The binder covered a stretch of a DUF4402 domain-containing protein from Burkholderiales where hydrophobic side chains lay between two exposed strand edges, along with the neighbouring loops. All structures and outcomes here are a model's predictions and have not been verified by experiment.

Target sequence: MRGLTRHRALAALLLVASAAAPGQTLVNNGALSFGAFTAGSGGTVSVSPGGARLKTGSVILVNQAGTASAAQFTITGTPSAVFVITLPADGTVFLTDGASGSMALNSFVSSPSGTGVLGGGGTQQINVGATLTVSNLQATGSYSGSFNVTVNYQ

Starting binder sequence: QQQLTTQGGIGAKQMPPRYHQLVERLIELYKKLLAENGEEEDDDNFDYDAFEAEVPDPTAEELEAMVKAAEAQ

The two are predicted to dock like this:
Amino acid sequence: MRGLTRHRALAALLLVASAAAPGQTLVNNGALSFGAFTAGSGGTVSVSPGGARLKTGSVILVNQAGTASAAQFTITGTPSAVFVITLPADGTVFLTDGASGSMALNSFVSSPSGTGVLGGGGTQQINVGATLTVSNLQATGSYSGSFNVTVNYQ
Amino acid sequence: QQQLTTQGGIGAKQMPPRYHQLVERLIELYKKLLAENGEEEDDDNFDYDAFEAEVPDPTAEELEAMVKAAEAQ
Repeated sequence: MRGLTRHRALAALLLVASAAAPGQTLVNNGALSFGAFTAGSGGTVSVSPGGARLKTGSVILVNQAGTASAAQFTITGTPSAVFVITLPADGTVFLTDGASGSMALNSFVSSPSGTGVLGGGGTQQINVGATLTVSNLQATGSYSGSFNVTVNYQ
Repeated sequence: QQQLTTQGGIGAKQMPPRYHQLVERLIELYKKLLAENGEEEDDDNFDYDAFEAEVPDPTAEELEAMVKAAEAQ
């Protein structure tokens, strides 16, 4: 009977909770998502750093086919350090459907805004929102892209 | 002085045009129902956000059925 011992090397689950190494990190913990919507004759979809979603124009928001969220980053470093946040300029970030579909992002914003201070534990969360421009008759599909966040310690 | 740069992902989903067309028709029927019940409504005061909050997020099939049922009234 080889019951549960056939893969006994796995039974020694090596769960090592690594202590955070000293030093500075900036990690993305969650993507920026505008969720699902329909374009109509166009408009915008905005996501705030708090995760609220708003629209303008003929865009209609759809909750069932996706969840909107602000991007989430965690900065780690020296407790009480001050840092400056740099977000992309308007019209420099685009989503694409991998074909002819494209949508520009504008009005990147963060919380904290502009600058932040690491807490006593040497960590701070940064939430990032933006505004997506949606064209008249925007091509159907799933859109993706990426953006950079830069942090400078003072 | 140190600089850290990290990339984040971005996503969105644009639904098919038929979904948009059905939602627009549902809004038209809802407005007609309000008018027929004597609930006068200013064009400037239609609360699209309240409408969207009360309308379930149906599949395209469910939405089509809702529009068909409302048109049969």

Binder residues 3 to 13 formed a strand that paired with the target's backbone on both sides, setting Ile10 among target Leu32, Phe34, Leu95, Leu105 and Phe147. A loop and helices followed. The starting design served as the initial running best, and each candidate added binder mutations to the running best of the moment.

The first candidate was Gly9Pro, at a strand glycine whose only contact was a backbone hydrogen bond with target Leu32. Predicted affinity was essentially unchanged, and the mutation was not kept. Proline preserved the bond and touched target Ala31, apparently to little benefit.

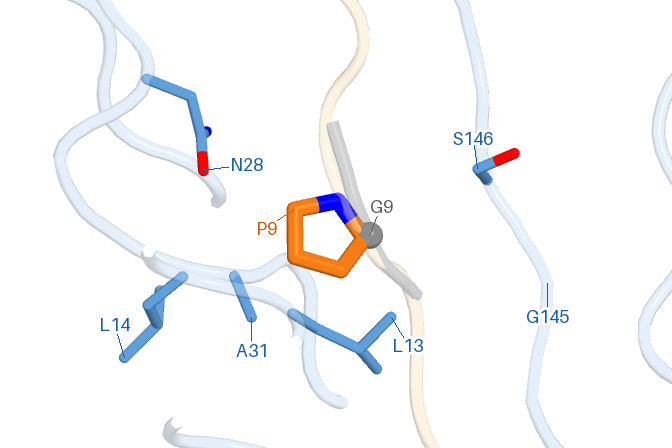
Gly9Pro near target Asn28, Ala31 and Ser146, with the old side chain gray, the new one orange and target residues blue. Dashes in these pictures mark polar contacts in a single prediction; the discussion ignores those that don't recur across predictions.

Thr5Tyr + Gln7Tyr + Gly8Leu altered the middle of the strand. Thr5 and Gln7 had hydrogen-bonded to target Thr150 and Ser146, respectively, and Gly8 to the backbone of Phe147. This candidate ranked far worse. The model could not place it reliably, so no contacts explained the loss, though three larger side chains may have obstructed strand pairing.

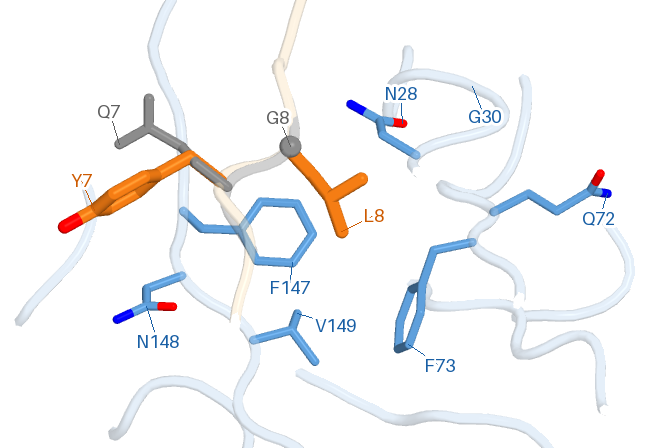
Gly8Leu and Gln7Tyr beside target Asn28, Phe73 and Phe147.

Gln2Glu put a charge on a loop residue that lay against target Gln24 and bonded to the backbone of Tyr153. Predicted affinity held steady, and the running best stood. Glutamate kept the backbone bond but left Gln24, suggesting that this side-chain contact mattered little.

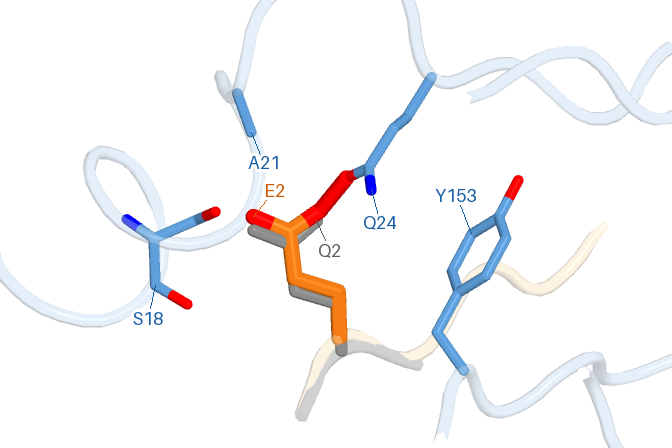
Gln2Glu near target Gln24 and Tyr153.

Gln2Met + Thr5Tyr + Gly11Arg revisited two positions and replaced a strand glycine bonded to the backbone of target Leu32 and Phe34. The candidate ranked about the same and was set aside. Met2 gained contact with target Tyr153, Tyr5 touched Thr150 without the hydrogen bond, and Arg11 retained both backbone bonds. Tyrosine at position 5 was thus unlikely to explain the earlier large loss by itself.

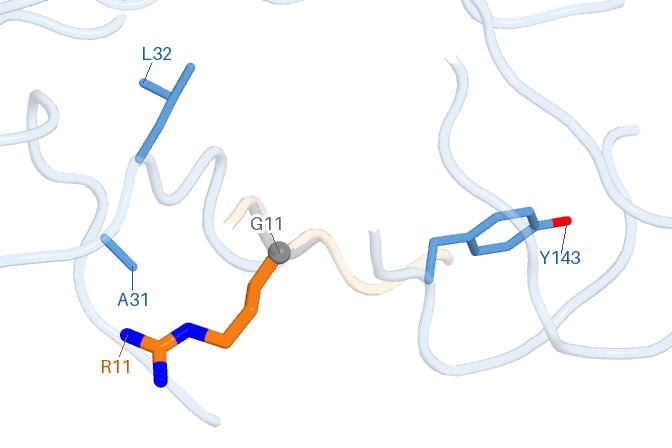
Gly11Arg with target Ala31, Leu32 and Tyr143.

Next came Gln2Glu + Gly8Ala + His20Gln. Gly8 had offered only its backbone bond, while His20, in the first helix, hydrogen-bonded to target Thr38 and Gly40 and touched Ile60. Predicted affinity increased, and this became the running best. The Ala8 methyl met target Phe73 and Phe147, whereas Gln20 only grazed the surface. Since Gln2Glu alone had been neutral, filling a small aromatic hollow was a plausible explanation, although His20Gln could also have contributed.

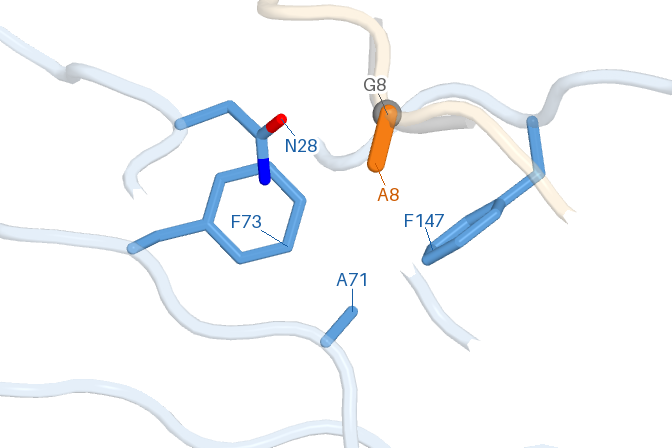
Gly8Ala beside target Phe73 and Phe147.

Glu2Ile + Lys13Gly + Gln14Glu changed both ends of the strand. Glu2 had touched target Gln24, Lys13 had paired with Gly35 and Phe37, and the Gln14 side chain had bonded to the backbone of Ala39 and Gln138. The candidate was predicted to bind far more weakly, with no dependable bound structure. Glycine may have loosened the strand, and glutamate cannot donate hydrogen bonds to backbone carbonyls as glutamine can.

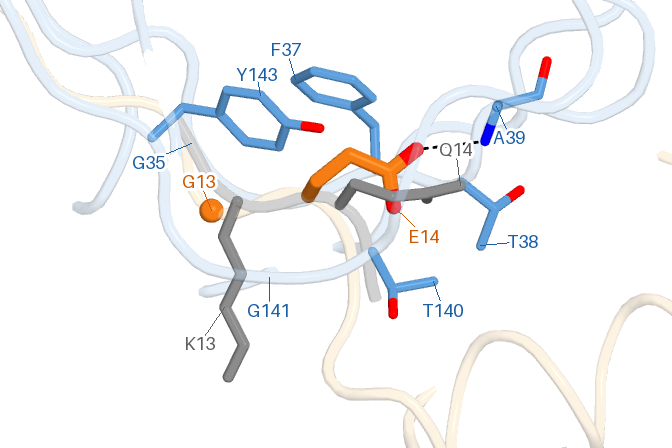
Gln14Glu and Lys13Gly near target Phe37, Ala39 and Tyr143.

In Gln7Arg + Ala12Gly + Phe51Gly, the old residues had contacted target Ser146, Phe37 and Ile60, respectively. Predicted affinity decreased. Arg7 lost the hydrogen bond to Ser146, Gly12 kept only its backbone bond with target Tyr143, and Gly51, in the second helix, had no lasting contact. Removing two nonpolar contacts while adding flexibility probably cost something.

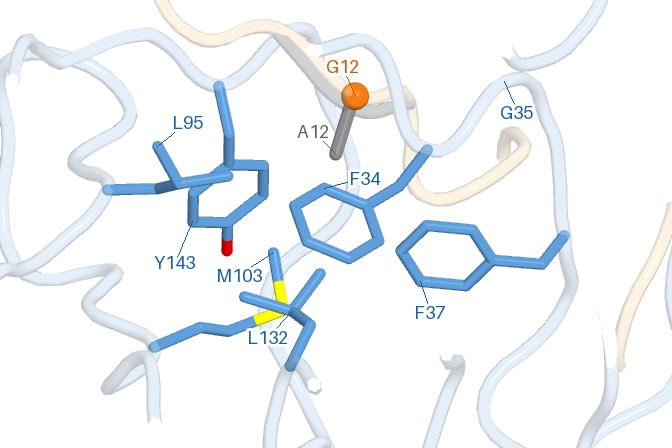
Ala12Gly with target Phe34, Phe37 and Tyr143.

Ala12Leu + Val23Trp + Glu52Pro enlarged Ala12, which touched target Phe37, and Val23, which brushed Ile60. It also replaced Glu52, which formed a salt bridge with target Lys55 and bonded to the backbone of Leu61. The candidate ranked worse. Trp23 rested on Ile60, and Leu12 reached target Phe34 and Leu95 but lost the backbone bond with Tyr143, suggesting that its bulk displaced the strand. Pro52 lost hold of the target and may have distorted its helix.

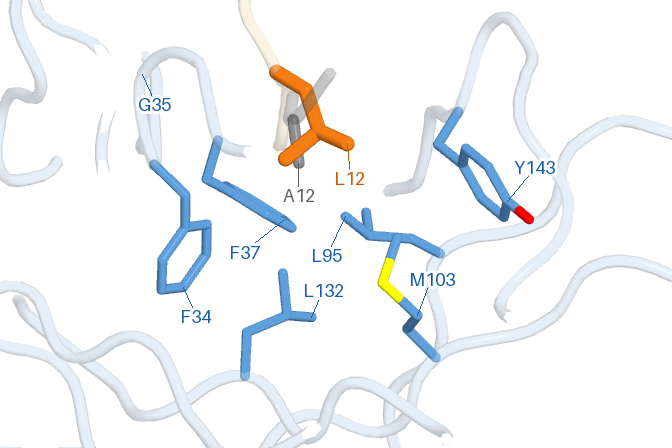
Ala12Leu among target Phe34, Phe37, Leu95 and Tyr143.

Gln7Phe + Ala8Phe + Tyr19Leu replaced residues contacting target Ser146, the Phe73 and Phe147 rings, and Thr38 and Val62, respectively. Predicted affinity fell sharply, and the binder's position became uncertain. As with the earlier tyrosine and leucine, bulk at positions 7 and 8 may have kept the strand from seating.

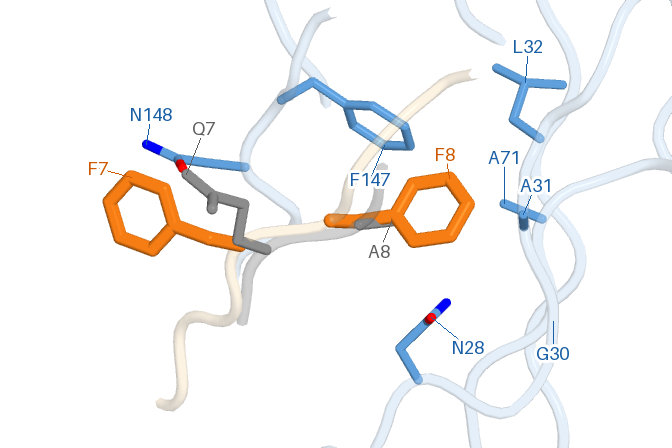
Ala8Phe and Gln7Phe near target Asn28, Leu32 and Phe147.

Ala8Pro + Lys13Arg + Glu24Gln changed the alanine against target Phe73 and Phe147, the lysine against Ala36, and a helix residue without lasting target contact. Predicted affinity stayed level, so none was retained. Arg13 reproduced the lysine's contacts. Pro8 added target Asn28 and Val149, but binder Thr6 lost its contacts with Val27 and Asn28, perhaps offsetting the gain.

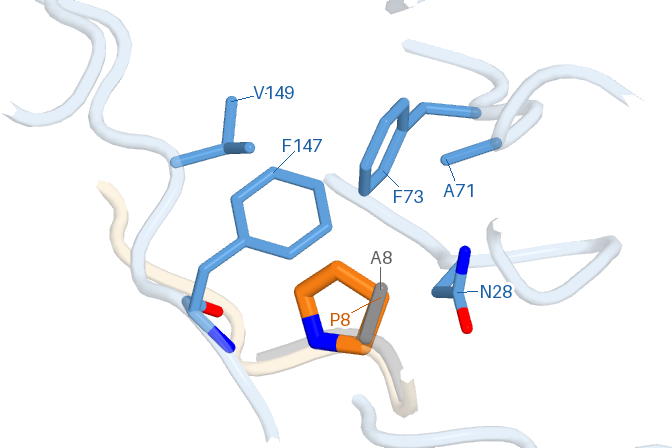
Ala8Pro with target Asn28, Phe73, Phe147 and Val149.

The next candidate was Gln14Ile + Glu52Asn + Pro58Ala. Gln14 had bonded to target Ala39 and Gln138, Glu52 had paired its charge with Lys55, and the backbone of loop residue Pro58 had bonded to Gln64. It was predicted to bind far more tightly and became the running best. Ile14 exchanged side-chain hydrogen bonds for packing against target Phe37, Met103 and Tyr143. Asn52 gave up the salt bridge but touched Lys55, Ile60 and Leu61, keeping its bond to Leu61, while Ala58 behaved like the proline. Covering the hydrophobic patch was a likely contributor, though the three mutations were not separated.

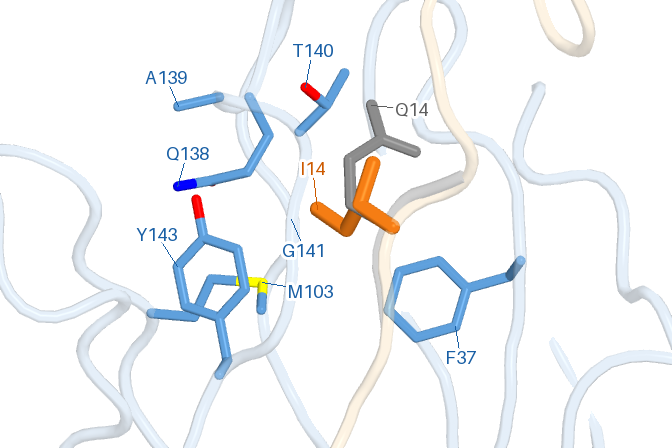
Gln14Ile among target Phe37, Met103 and Tyr143.

Gly11Met + Ala12Val + Val23Gln replaced the glycine paired with target Leu32 and Phe34, the alanine on Phe37 and the valine on Ile60. Predicted affinity was much lower. Met11 kept its backbone bonds, Gln23 bonded to target Ser58, and Val12 reached Phe34, Leu95, Met103 and Leu132. Binder Ile10 lost contact with target Leu32, however, so the extra contacts may have reflected crowding.

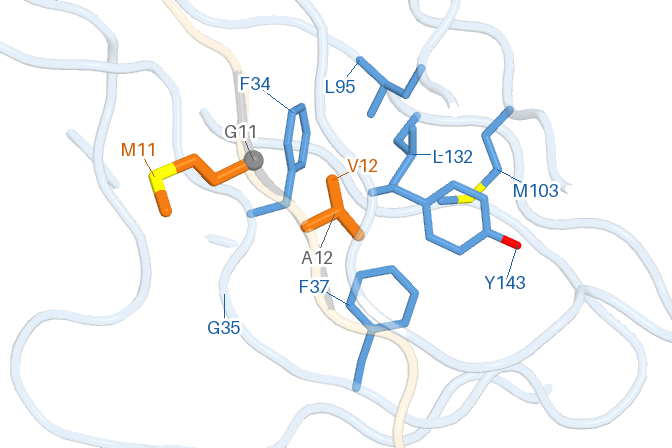
Ala12Val and Gly11Met near target Phe34, Phe37, Met103 and Leu132.

Gly9Asn + Gly11Arg + Asn52Glu changed two glycines that made only backbone bonds and the asparagine lying against target Lys55, Ile60 and Leu61. The candidate was predicted to bind more weakly. The strand bonds survived and Glu52 restored the salt bridge, but its packing on Leu61 disappeared, as did a bond from binder Tyr48 to target Lys55. Arg11 had been tolerated before, so the cost more likely lay with Asn9 or Glu52.

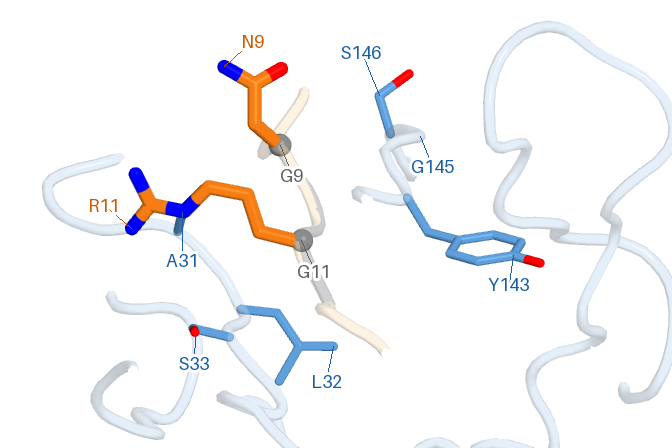
Gly11Arg and Gly9Asn beside target Leu32, Ser33 and Tyr143.

Gln1Asn + Gly11Asn + Asp49Ala altered a terminal residue skimming target Tyr153, the glycine paired with Leu32 and Phe34, and a second-helix aspartate salt-bridged to Lys55. It ranked far worse. Asn1 changed little and Asn11 gained a hydrogen bond to target Ser33, but Ala49 lost contact, and binder Tyr19 left target Thr38 and Val62. Losing the salt bridge may have loosened the helices' grip.

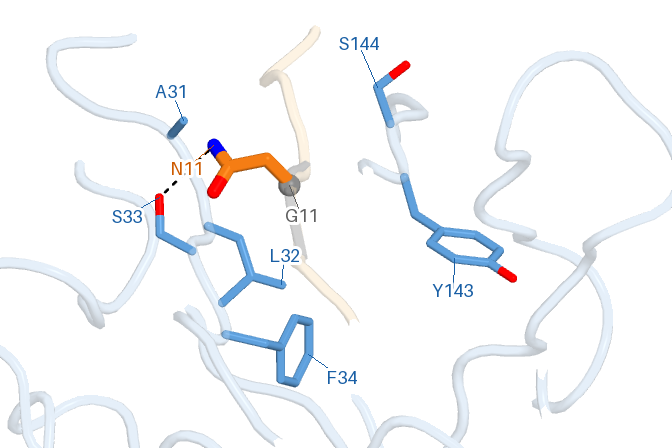
Gly11Asn with target Leu32, Ser33 and Phe34.

Thr5Leu + Asn52Leu + Asp57Thr replaced the residues bonded to target Thr150 and Leu61, plus a loop aspartate lightly touching Asn63 and Gln64. Predicted affinity decreased greatly. Leu5 and Thr57 made only glancing contacts, and Leu52 made none that persisted. Position 5 had lost its hydrogen bond before without evident harm, making position 52 a likelier cause.

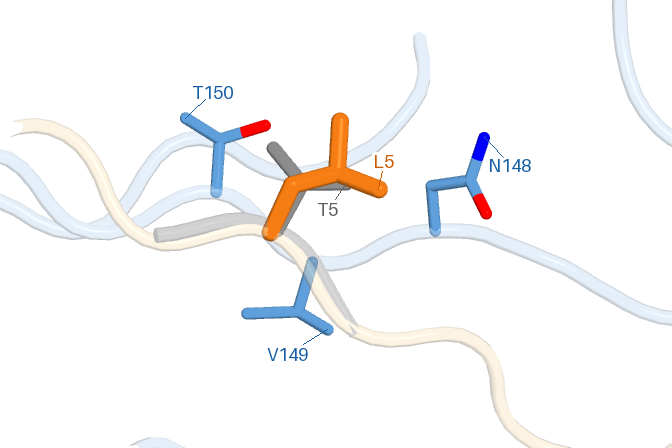
Thr5Leu near target Asn148, Val149 and Thr150.

Pro56Ile changed the end of the second helix, where proline made only a backbone bond with target Asn63. Predicted affinity was higher, and the candidate became the running best. Isoleucine kept that bond and packed against target Leu61, Val62 and Asn63. This single mutation accounted for the gain, probably by covering nonpolar surface that proline had left exposed.

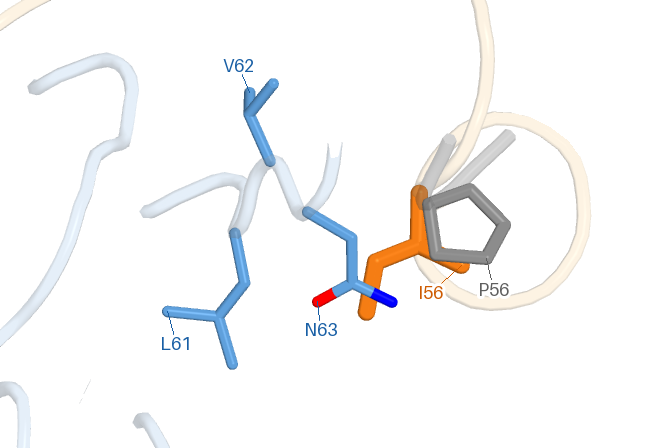
Pro56Ile beside target Leu61, Val62 and Asn63.

Ala8Val + Ala12Lys + Asp49Val replaced the alanines facing target Phe147 and Phe37 and the aspartate paired with Lys55. The candidate was predicted to bind much more weakly. Val8 reached target Asn28 and Ala31 while binder Thr6 lost contacts, and Val49 could not form the salt bridge. Lys12 sat among target Phe34, Leu95, Met103 and Leu132, where burying a charge was probably costly.

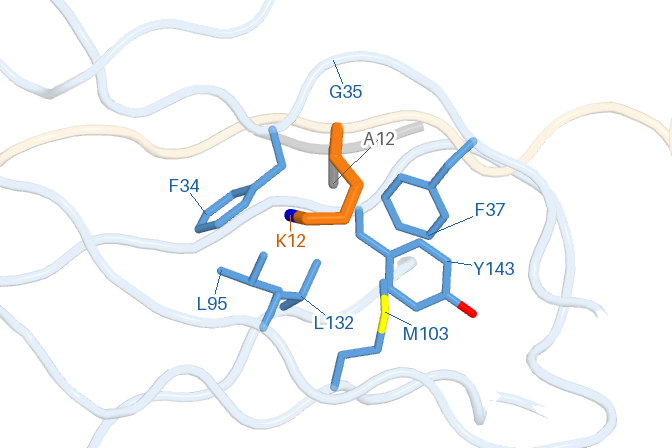
Ala12Lys among target Phe34, Leu95, Met103 and Leu132.

Gly9Lys + Glu41Tyr + Lys68Ala changed the glycine bonded to target Leu32 and two residues with no persistent target contact. Predicted affinity did not move appreciably, and the running best stood. Lys9 kept the backbone bond, and none of the new side chains engaged the target, which likely explained the result.

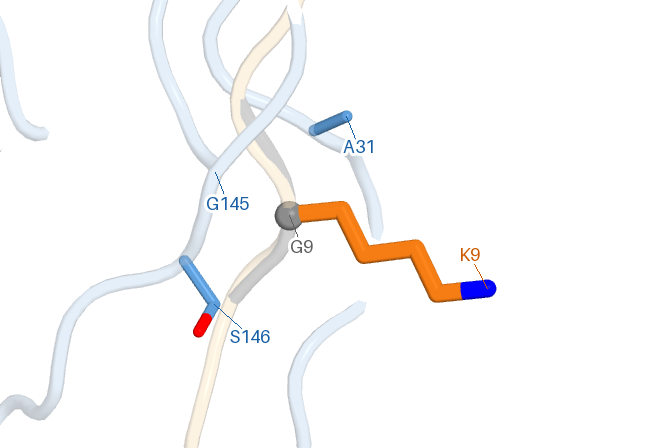
Gly9Lys near target Ala31, Gly145 and Ser146.

The overall best design carried Gln2Glu + Gly8Ala + Gln14Ile + His20Gln + Glu52Asn + Pro56Ile + Pro58Ala. It ranked far better than the start, and its interface was modelled with confidence.

Final binder sequence: QEQLTTQAGIGAKIMPPRYQQLVERLIELYKKLLAENGEEEDDDNFDYDAFNAEVIDATAEELEAMVKAAEAQ

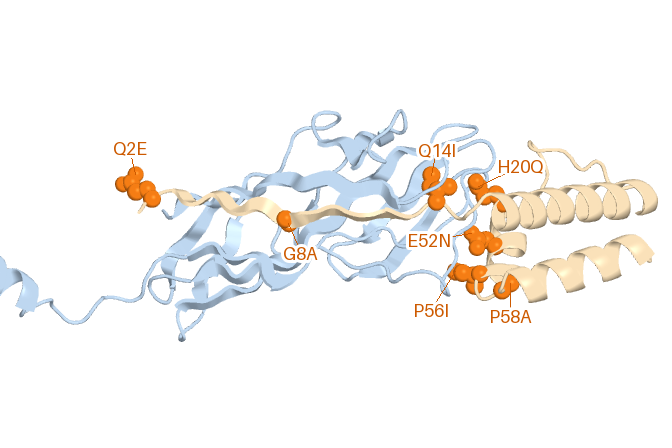
The whole final complex, with the target pale blue, the binder pale orange and side chains that differ from the start as orange spheres.

The predictions favored a binder strand fully paired with the target's backbone, with Leu4, Thr6 and Ile10 in place, although these three were never varied. Binder positions 8 and 12 suited alanine. Proline was tolerated at 8, but candidates with valine, leucine or phenylalanine there, or with any tested replacement at 12, ranked worse even when they gained contacts. Positions 2 and 9 were more permissive.

Beyond the strand, the predictions favored branched hydrophobic side chains at binder position 14, against target Phe37, Met103 and Tyr143, and at 56, against Leu61 and Val62. They also favored polar partners around target Lys55 and Leu61, with aspartate at binder position 49 and asparagine at 52. Most of these preferences were inferred from grouped mutations. The changes to avoid appeared to be bulk or buried charge beneath the strand and the loss of the second helix's polar anchors.